The target was a PaaI family thioesterase from Pseudomonadota.

Target sequence: MSSLEKPKTYFGLEIPYLDFLQLEPVLCADNRAITRIKIRDELRNSRGHIHGGAIMSILDFTLSAAGRASDPLGIGMATIDMHTTCLEPAITDLTVEARCIRRGSSIAFCEGEVLDTAGNIIAKATAAFKVLRIKPSA

Starting nanobody, numbered sequentially along the chain: EVQLVESGGGVVQPGRSLRLSCAASGFDLRYYYMHWVRQAPGKGLEWIGNINPFGETVYNPSLKSLVTISRDDSTNTLYLQMNSLRAEDTAIYYCARKPSIISSEFYWGKGTLVTVSS

The two are predicted to dock like this:
């Protein structure tokens, strides 16, 4: 029974916080990443919209995933900063799209957007990440 | 290279239904917001609706009861089902991939002509 079940991963990583958010990985390749999240009551703020903190959390992961897309298991990303602008109320399921603008040996720069079901931009972010080498566990 | 090829247009009687196809090549259409638009003779472009990477659809409110957008990921093909066709639905129908942060290019097909007449 238990030996046939595999833990949910986020582009190859086990991340309990994303299990809590119920983020869905979609694409991580070619310096790009796509994720999605379904709206639900646990994500809502006092106005009934998806909480800005949840929006920032899914942007942080998705931008970092774009930065790691060339080697998702060998490259890690530690957030240095992220600037987020919330433009519209988040009242539908959301898609997050991100791309890596530039990755040097030490610093990666990424950008991303959150889209509603119609493709309207709900939020935007830019971020800088410290590039880390992930050693295989052995 | 990215290509979009619409098909399934033709002459159809009022009140009938028609399904249009859009074959995509050079990319996996399931990762993109894909749109249908149309242009009636002598008119501007009219947005019909879209489908997002999760299969969720949004439609122009004036058309929402008459159209359905779907896709088949295994054939990389987008569909537009149109019901209860009227003379004003005569148009060239296009599928499109709009620019986004993950893709800067706008791609359109050549279109497929639908003529609704008796």
């Amino acid at each position: 029974m238990s030996s046939l079940e595999k833990p949910k991963t986020y582009f190859g990583l086990e991340i309990p916080y994303l299990d809590f958010l119920q983020l869905e990985p979609v694409l991580c390749a070619d310096n790009r990443a796509i994720t999605r999240i379904k709206i639900r009551d646990e994500l809502r703020n006092s106005r009934g919209h998806i909480h800005g903190g949840a929006i920032m959390s899914i942007l942080d992961f998705t931008l970092s995933a774009a930065g790691r897309a060339s080697d998702p298991l060998g490259i890690g990303m530690a957030t240095i900063d992220m600037h987020t602008t919330c433009l519209e109320p988040a009242i539908t399921d959301l898609t997050v799209e991100a791309r890596c603008i530039r990755r040097g040996s030490s610093i990666a720069f990424c950008e991303g957007e959150v889209l509603d079901t119609a493709g309207n931009i709900i939020a935007k972010a830019t971020a800088a990440f410290k590039v880390l080498r992930i050693k295989p566990s052995a | 290279e990215v290509q979009l090829v619409e098909s399934g247009g033709g002459v159809v009687q009022p009140g009938r239904s028609l399904r249009l196809s859009c074959a995509a090549s050079g990319f996996d259409l399931r990762y993109y917001y894909m749109h249908w638009v149309r242009q009636a003779p002598g008119k501007g472009l009219e947005w019909i609706g879209n489908i997002n990477p999760f299969g969720e659809t949004v439609y122009n409110p004036s058309l929402k009861s008459l159209v359905t957008i779907s896709r088949d990921d295994s054939t990389n093909t987008l569909y537009l089902q149109m019901n209860s066709l009227r003379a004003e639905d005569t148009a060239i129908y296009y599928c499109a991939r709009k620019p986004s942060i993950i893709s800067s290019e706008f791609y359109w097909g050549k279109g497929t002509l639908v003529t609704v007449s008796s």

Every structure and binding outcome here was predicted, and nothing was measured.

Round 1 changed the binder's Tyr31 to Phe, Tyr33 to Asn and Val58 to Leu. Tyr31 had rested on the target's Val26 and Leu27, and Val58 on its Thr117 and Ala118. Tyr33 had covered target Thr95, Leu115, Ala118 and Gly119, hydrogen bonding to Thr95 and the Asp116 backbone. Together the changes sharply decreased predicted affinity. No reliable binding position emerged, and although losing the ring at position 33 was a plausible cause, no change was isolated. The starting nanobody remained the working design.

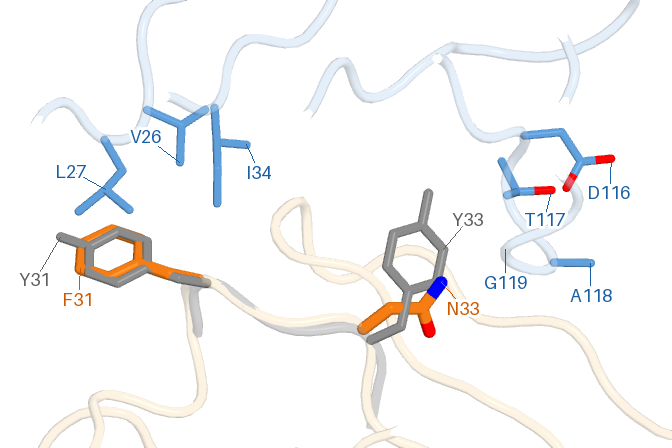
Tyr33 to Asn and Tyr31 to Phe (old side chains gray, new orange), with target Val26, Leu27 and Asp116 through Gly119 in blue. Only one of the repeated predictions is pictured each time, with dashes for its possible hydrogen bonds; only those that persist from model to model count as bonds in the text.

Round 2 changed only the binder's Tyr33 to Phe, removing the hydroxyl beside target Thr95 and Asp116. With this change, predicted binding was essentially untouched, and the working design stayed. Phe33 lost both hydrogen bonds but lay against target Thr95, Leu115 and Thr117 through Gly119, suggesting that the ring mattered more than the hydroxyl.

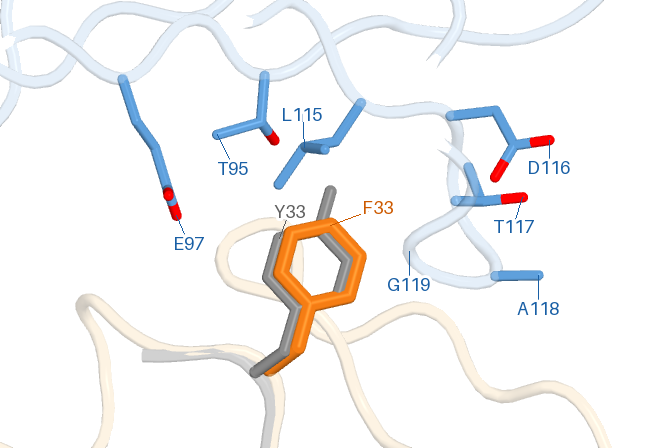
Tyr33 to Phe beside target Thr95, Leu115 and Asp116.

Round 3 paired Tyr33 to Phe with Ser100 to Glu in the binder's CDR3 loop, where the serine had hydrogen bonded to target Glu97. In predicted binding, the pair was a long step backward from the working design. The complex could not be modelled reliably. Since Phe33 alone had been neutral, Glu100 was the likely cause, replacing a hydrogen bond donor with a like charge.

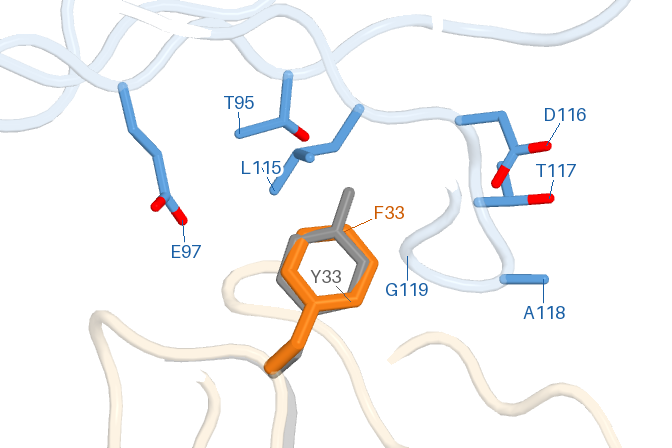
Tyr33 to Phe among target Thr95, Glu97 and Leu115.

Round 4 changed Phe54 to Glu and Val58 to Asn in the binder's CDR2. Phe54 had leaned on the target's Arg36 and Leu94, and Val58 on its Thr117 and Ala118. The complex was predicted to form far less readily. Its geometry was uncertain, but making two hydrophobic contacts polar probably cost packing.

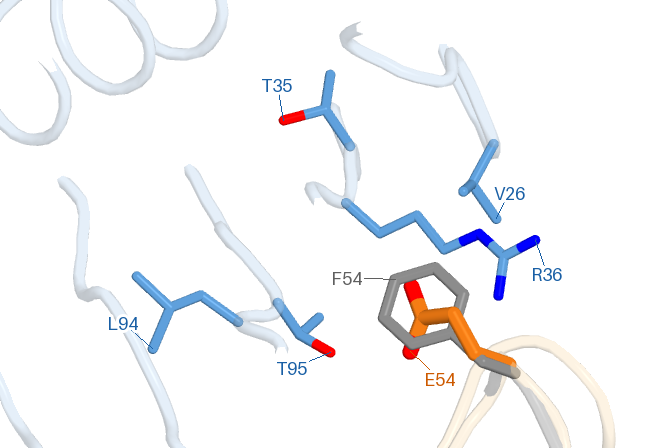
Phe54 to Glu, overlaid on the earlier design's pose, near target Arg36 and Leu94.

Round 5 combined Tyr33 to Asn with Ile101 to Tyr. The binder's Tyr33 had occupied the patch around target Leu115, while Ile101 had lain across target Glu97, Glu111, Gly112 and Glu113. The changes greatly lowered computed affinity. No dependable contacts could be read. Lost packing at 33, crowding against the target's strands at 101, or both could have been responsible.

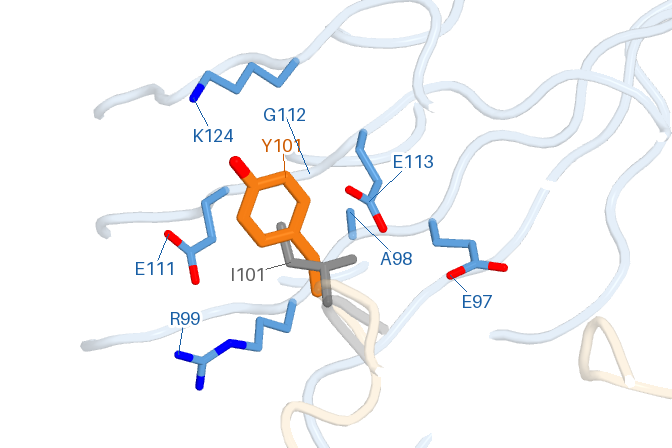
Ile101 to Tyr by target Glu97 and Glu111 through Glu113.

Round 6 changed the binder's Phe54 to Tyr, adding a hydroxyl to the ring that met target Arg36 and Leu94. The prediction was that binding would be severely compromised. The nanobody had no clear placement, perhaps because this site lacked room or a partner for the added polar group.

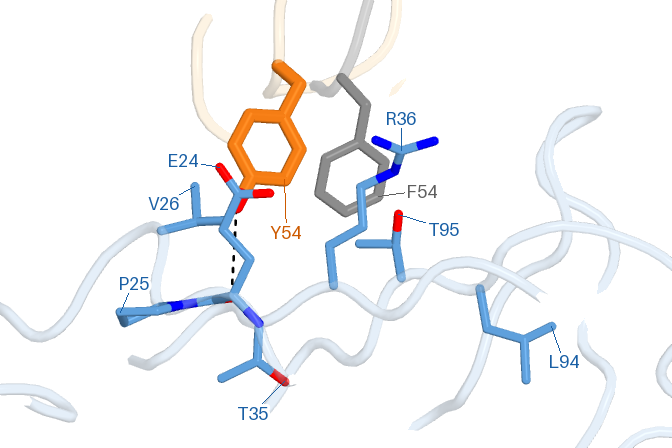
Phe54 to Tyr near target Val26, Arg36 and Leu94.

Round 7 changed the binder's Tyr33 to Phe and Glu56 to Asp. Tyr33 had hydrogen bonded to target Thr95 and Asp116, and Glu56 had pressed against target Thr117 and the like-charged Asp93. In predicted binding this was an improvement, and both changes entered the working design. Phe33 kept the ring's packing, while Asp56 stayed near Asp93 without pressing on it. As Phe33 alone had been neutral, the shorter acid probably helped, possibly by easing repulsion.

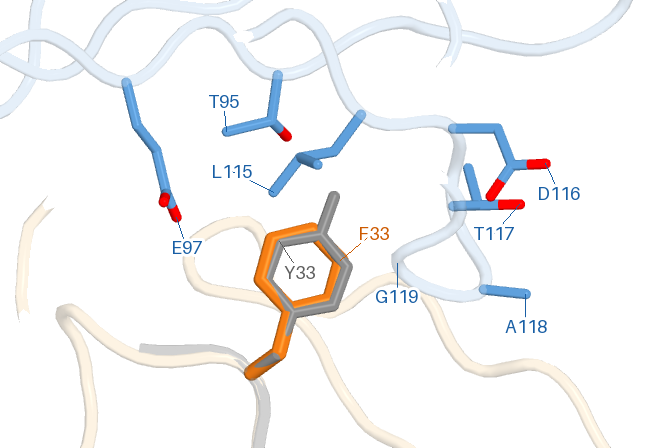
Tyr33 to Phe with target Thr95, Leu115 and Thr117 through Gly119.

Round 8 changed only the binder's Ser100 to Glu, replacing the hydrogen bond partner of target Glu97. The modelled complex formed much less readily. No trustworthy arrangement was found. With the rest of this loop unchanged, the two acids were probably forced too close together.

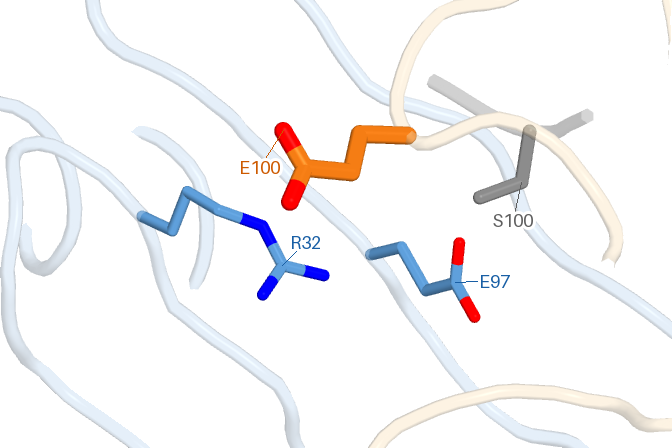
Ser100 to Glu near target Arg32 and Glu97.

Round 9 changed the binder's Tyr31 to Arg and returned Phe33 to Tyr. Tyr31 had contacted the target's Val26 and Leu27, and Phe33 the patch around its Leu115. The pair strongly decreased expected affinity. The new contacts were unresolved. Tyr33 had been tolerated in the starting design, so suspicion fell mainly on the charged arginine facing two hydrophobic residues.

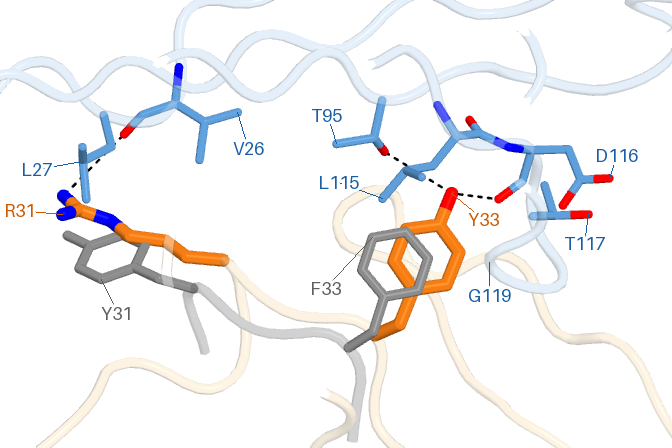
Phe33 to Tyr and Tyr31 to Arg with target Val26, Leu27, Thr95 and Leu115.

Round 10 changed the binder's Ser100 to Gly, deleting the side chain that bonded to target Glu97. By prediction, this change would badly compromise binding. No convincing complex resulted. Glycine presumably gave up the hydrogen bond and loosened the loop without offering anything in return.

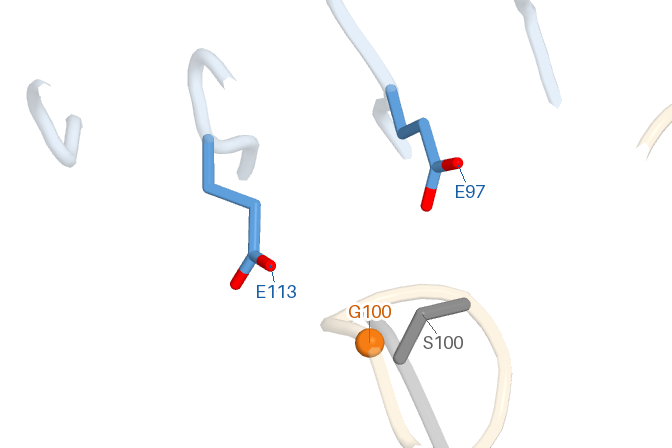
Ser100 to Gly beside target Glu97 and Glu113.

Round 11 changed the binder's Phe33 to Asn, removing the ring that covered target Thr95, Leu115 and Thr117 through Gly119. For computed binding, this was a step backward from the working design. Asn33 only grazed target Ala118 and Gly119, apparently too small and polar to cover the patch as either aromatic residue had.

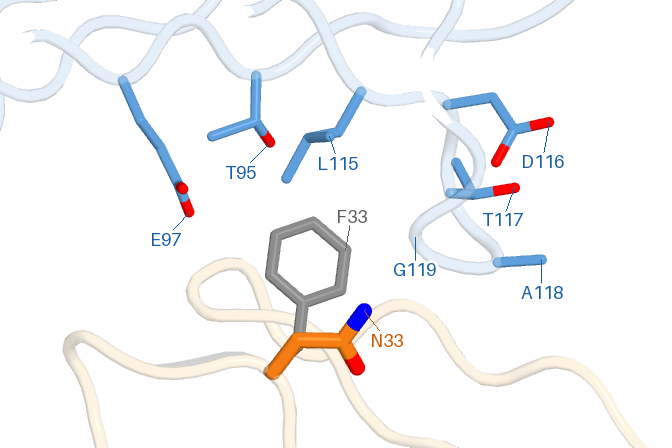
Phe33 to Asn with target Thr95, Leu115, Ala118 and Gly119.

Round 12 changed the binder's Phe54 to Glu and Asp56 to Glu. Phe54 had rested on target Arg36, and Asp56 on target Thr117 near Asp93. The complex was expected to form far less readily. The model settled on no clear orientation. Any attraction to Arg36 seemingly failed to offset losing the ring and adding negative charge near Asp93.

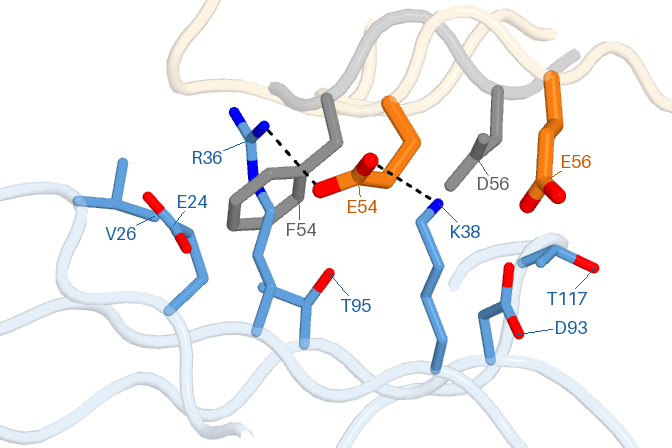
Phe54 to Glu and Asp56 to Glu near target Arg36, Asp93 and Thr117.

Round 13 changed Tyr31 to Arg and Tyr32 to His in the binder's CDR1. Tyr31 had sat on target Val26 and Leu27, while Tyr32 had just brushed target Arg32. These changes cut predicted affinity steeply. The interface could not be placed. Arg31 had now appeared in two large losses, consistent with a poor fit to that hydrophobic spot, though neither round isolated it.

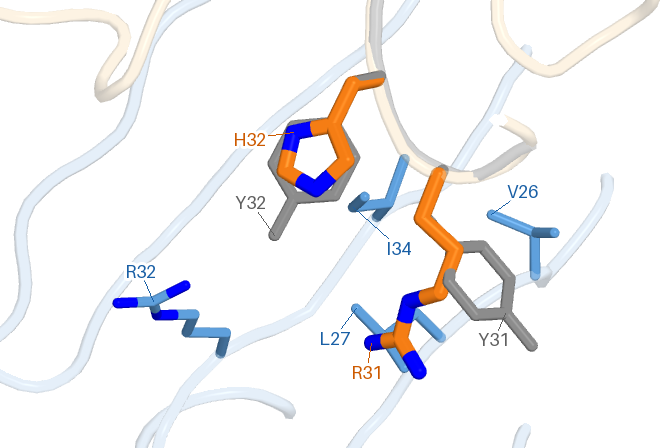
Tyr31 to Arg and Tyr32 to His, overlaid on the earlier design's pose, by target Val26, Leu27 and Arg32.

Round 14 changed the binder's Val58 to Ala, trimming a side chain that touched target Thr117 and Ala118. Binding was predicted to improve, and Ala58 joined the working design. Of those two contacts, it kept Ala118. The smaller residue may have let this target loop sit more comfortably, although the contacts alone did not explain the gain.

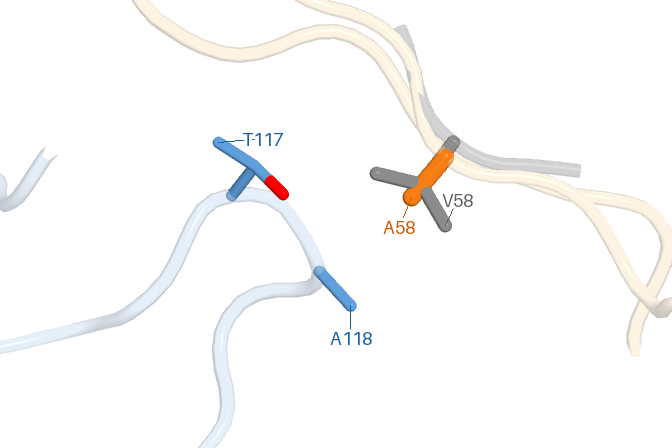
Val58 to Ala against target Thr117 and Ala118.

Round 15 changed the binder's Asn52 to Ser and Ile102 to Pro. Asn52 had lightly touched target Thr95 and Thr117. Ile102 had nestled against target Arg32, Ile34 and Glu97, its backbone hydrogen bonding to Arg32. In modelled binding, the pair was a major step back. No reliable structure showed why, but proline may have distorted the CDR3 backbone.

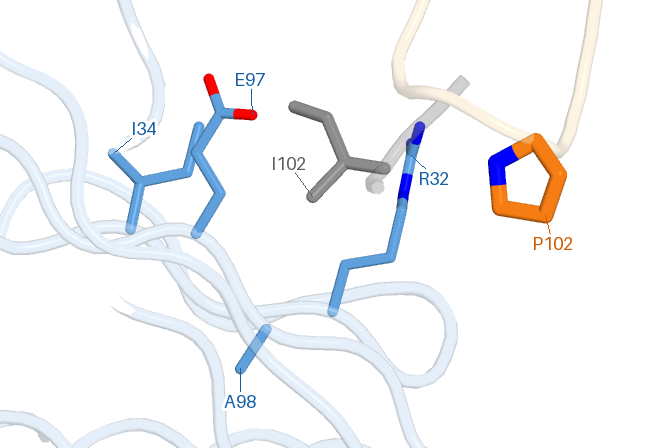
Ile102 to Pro, overlaid on the earlier design's pose, near target Arg32, Ile34 and Glu97.

Round 16 changed the binder's Asn52 to Tyr and Phe54 to Tyr. Asn52 had skimmed target Thr95 and Thr117, and Phe54 by now lay against target Val26, Thr35, Arg36 and Thr95. The predicted complex formed much less readily. Its arrangement was uncertain. Tyr54 alone had caused a similar loss, so little could be inferred about Tyr52.

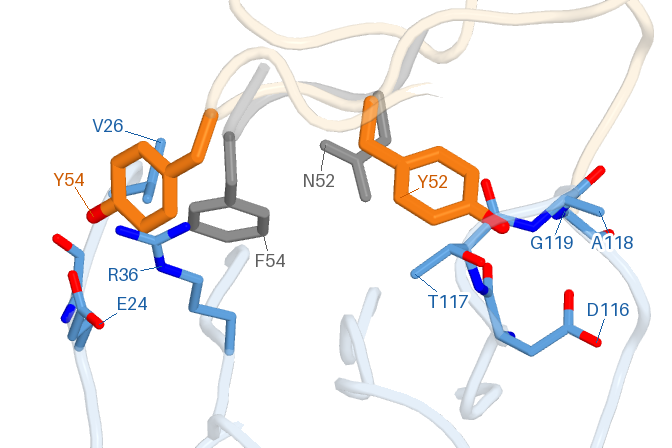
Phe54 to Tyr and Asn52 to Tyr, overlaid on the earlier design's pose, with target Val26, Arg36 and Thr117.

Round 17 changed the binder's Tyr32 to Trp and Phe54 to His. Tyr32 had made glancing contact with target Arg32, and Phe54 had filled the site by target Val26 and Arg36. The changes greatly decreased modelled affinity. No credible interface remained. Histidine's polar ring may have suited the site poorly, though tryptophan's bulk could also have contributed.

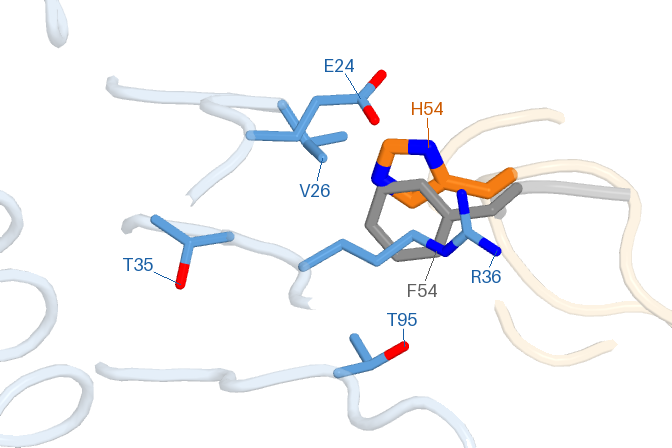
Phe54 to His among target Val26, Thr35, Arg36 and Thr95.

Round 18 changed the binder's Ser100 to Glu, Ile101 to Val and Ile102 to Leu. Ser100 had bonded to the target's Glu97, Ile101 had touched its Glu97, Glu111 and Glu113, and Ile102 its Arg32, Ile34 and Glu97. With all three made, binding was predicted to improve, and they entered the working design.

The loop's contacts had shifted. Glu100 left target Glu97 and only brushed Arg99 and Glu113. Val101 spanned target Glu97 through Arg99 and Glu111 through Glu113, with a backbone hydrogen bond to Arg99. Leu102 moved onto target Glu111, Glu113 and Lys124, with a backbone hydrogen bond to Glu113. Elsewhere, binder Lys98 gained contact with target Glu97, and binder Tyr31 and Tyr32 engaged target Arg32, with Tyr31 leaving target Val26. This repositioning probably explained why Glu100 was now tolerated, but no single change could be credited.

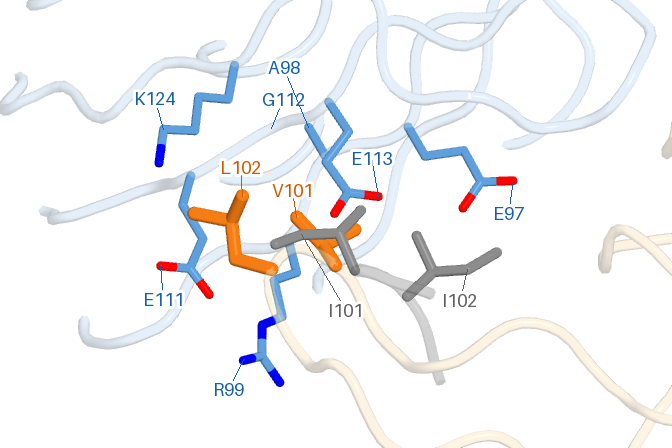
Ile101 to Val and Ile102 to Leu with target Glu97, Arg99, Glu111, Glu113 and Lys124.

That design was the best overall and was predicted to bind far better than the start. It carried Phe33, Asp56, Ala58, Glu100, Val101 and Leu102.

Final sequence: EVQLVESGGGVVQPGRSLRLSCAASGFDLRYYFMHWVRQAPGKGLEWIGNINPFGDTAYNPSLKSLVTISRDDSTNTLYLQMNSLRAEDTAIYYCARKPEVLSSEFYWGKGTLVTVSS

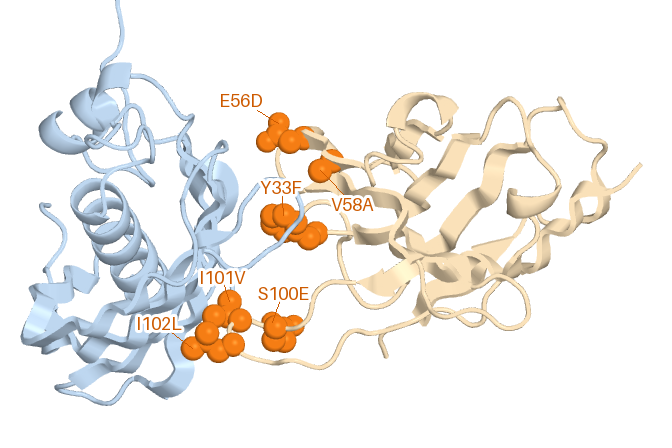
The whole final complex, with the target pale blue, the binder pale orange and side chains that differ from the start as orange spheres.

The predictions favored aromatic rings at three binder positions: Phe or Tyr at 33 over target Thr95 and Leu115, Phe at 54 by target Val26, Ile34 and Arg36, and, less certainly, Tyr at 31 on target Leu27. They preferred short side chains at 56 and 58, where Asp ended in a salt bridge with target Arg36 and Ala sat against target Thr117 and Ala118. The unchanged binder residues Trp47 and Asn50 also held that target loop. In CDR3 they favored Glu100, Val101 and Leu102 as a set, with aliphatic side chains and backbone hydrogen bonds along the target's strands, while binder Lys98 paired with target Glu97 and Glu113.

They disfavored a small polar residue at binder position 33, even an added hydroxyl at 54, and Glu or Gly at 100 in an otherwise unchanged loop. Arg at 31, Glu or His at 54, Tyr at 101 and Pro at 102 also looked worth avoiding, though each was tried only alongside another change.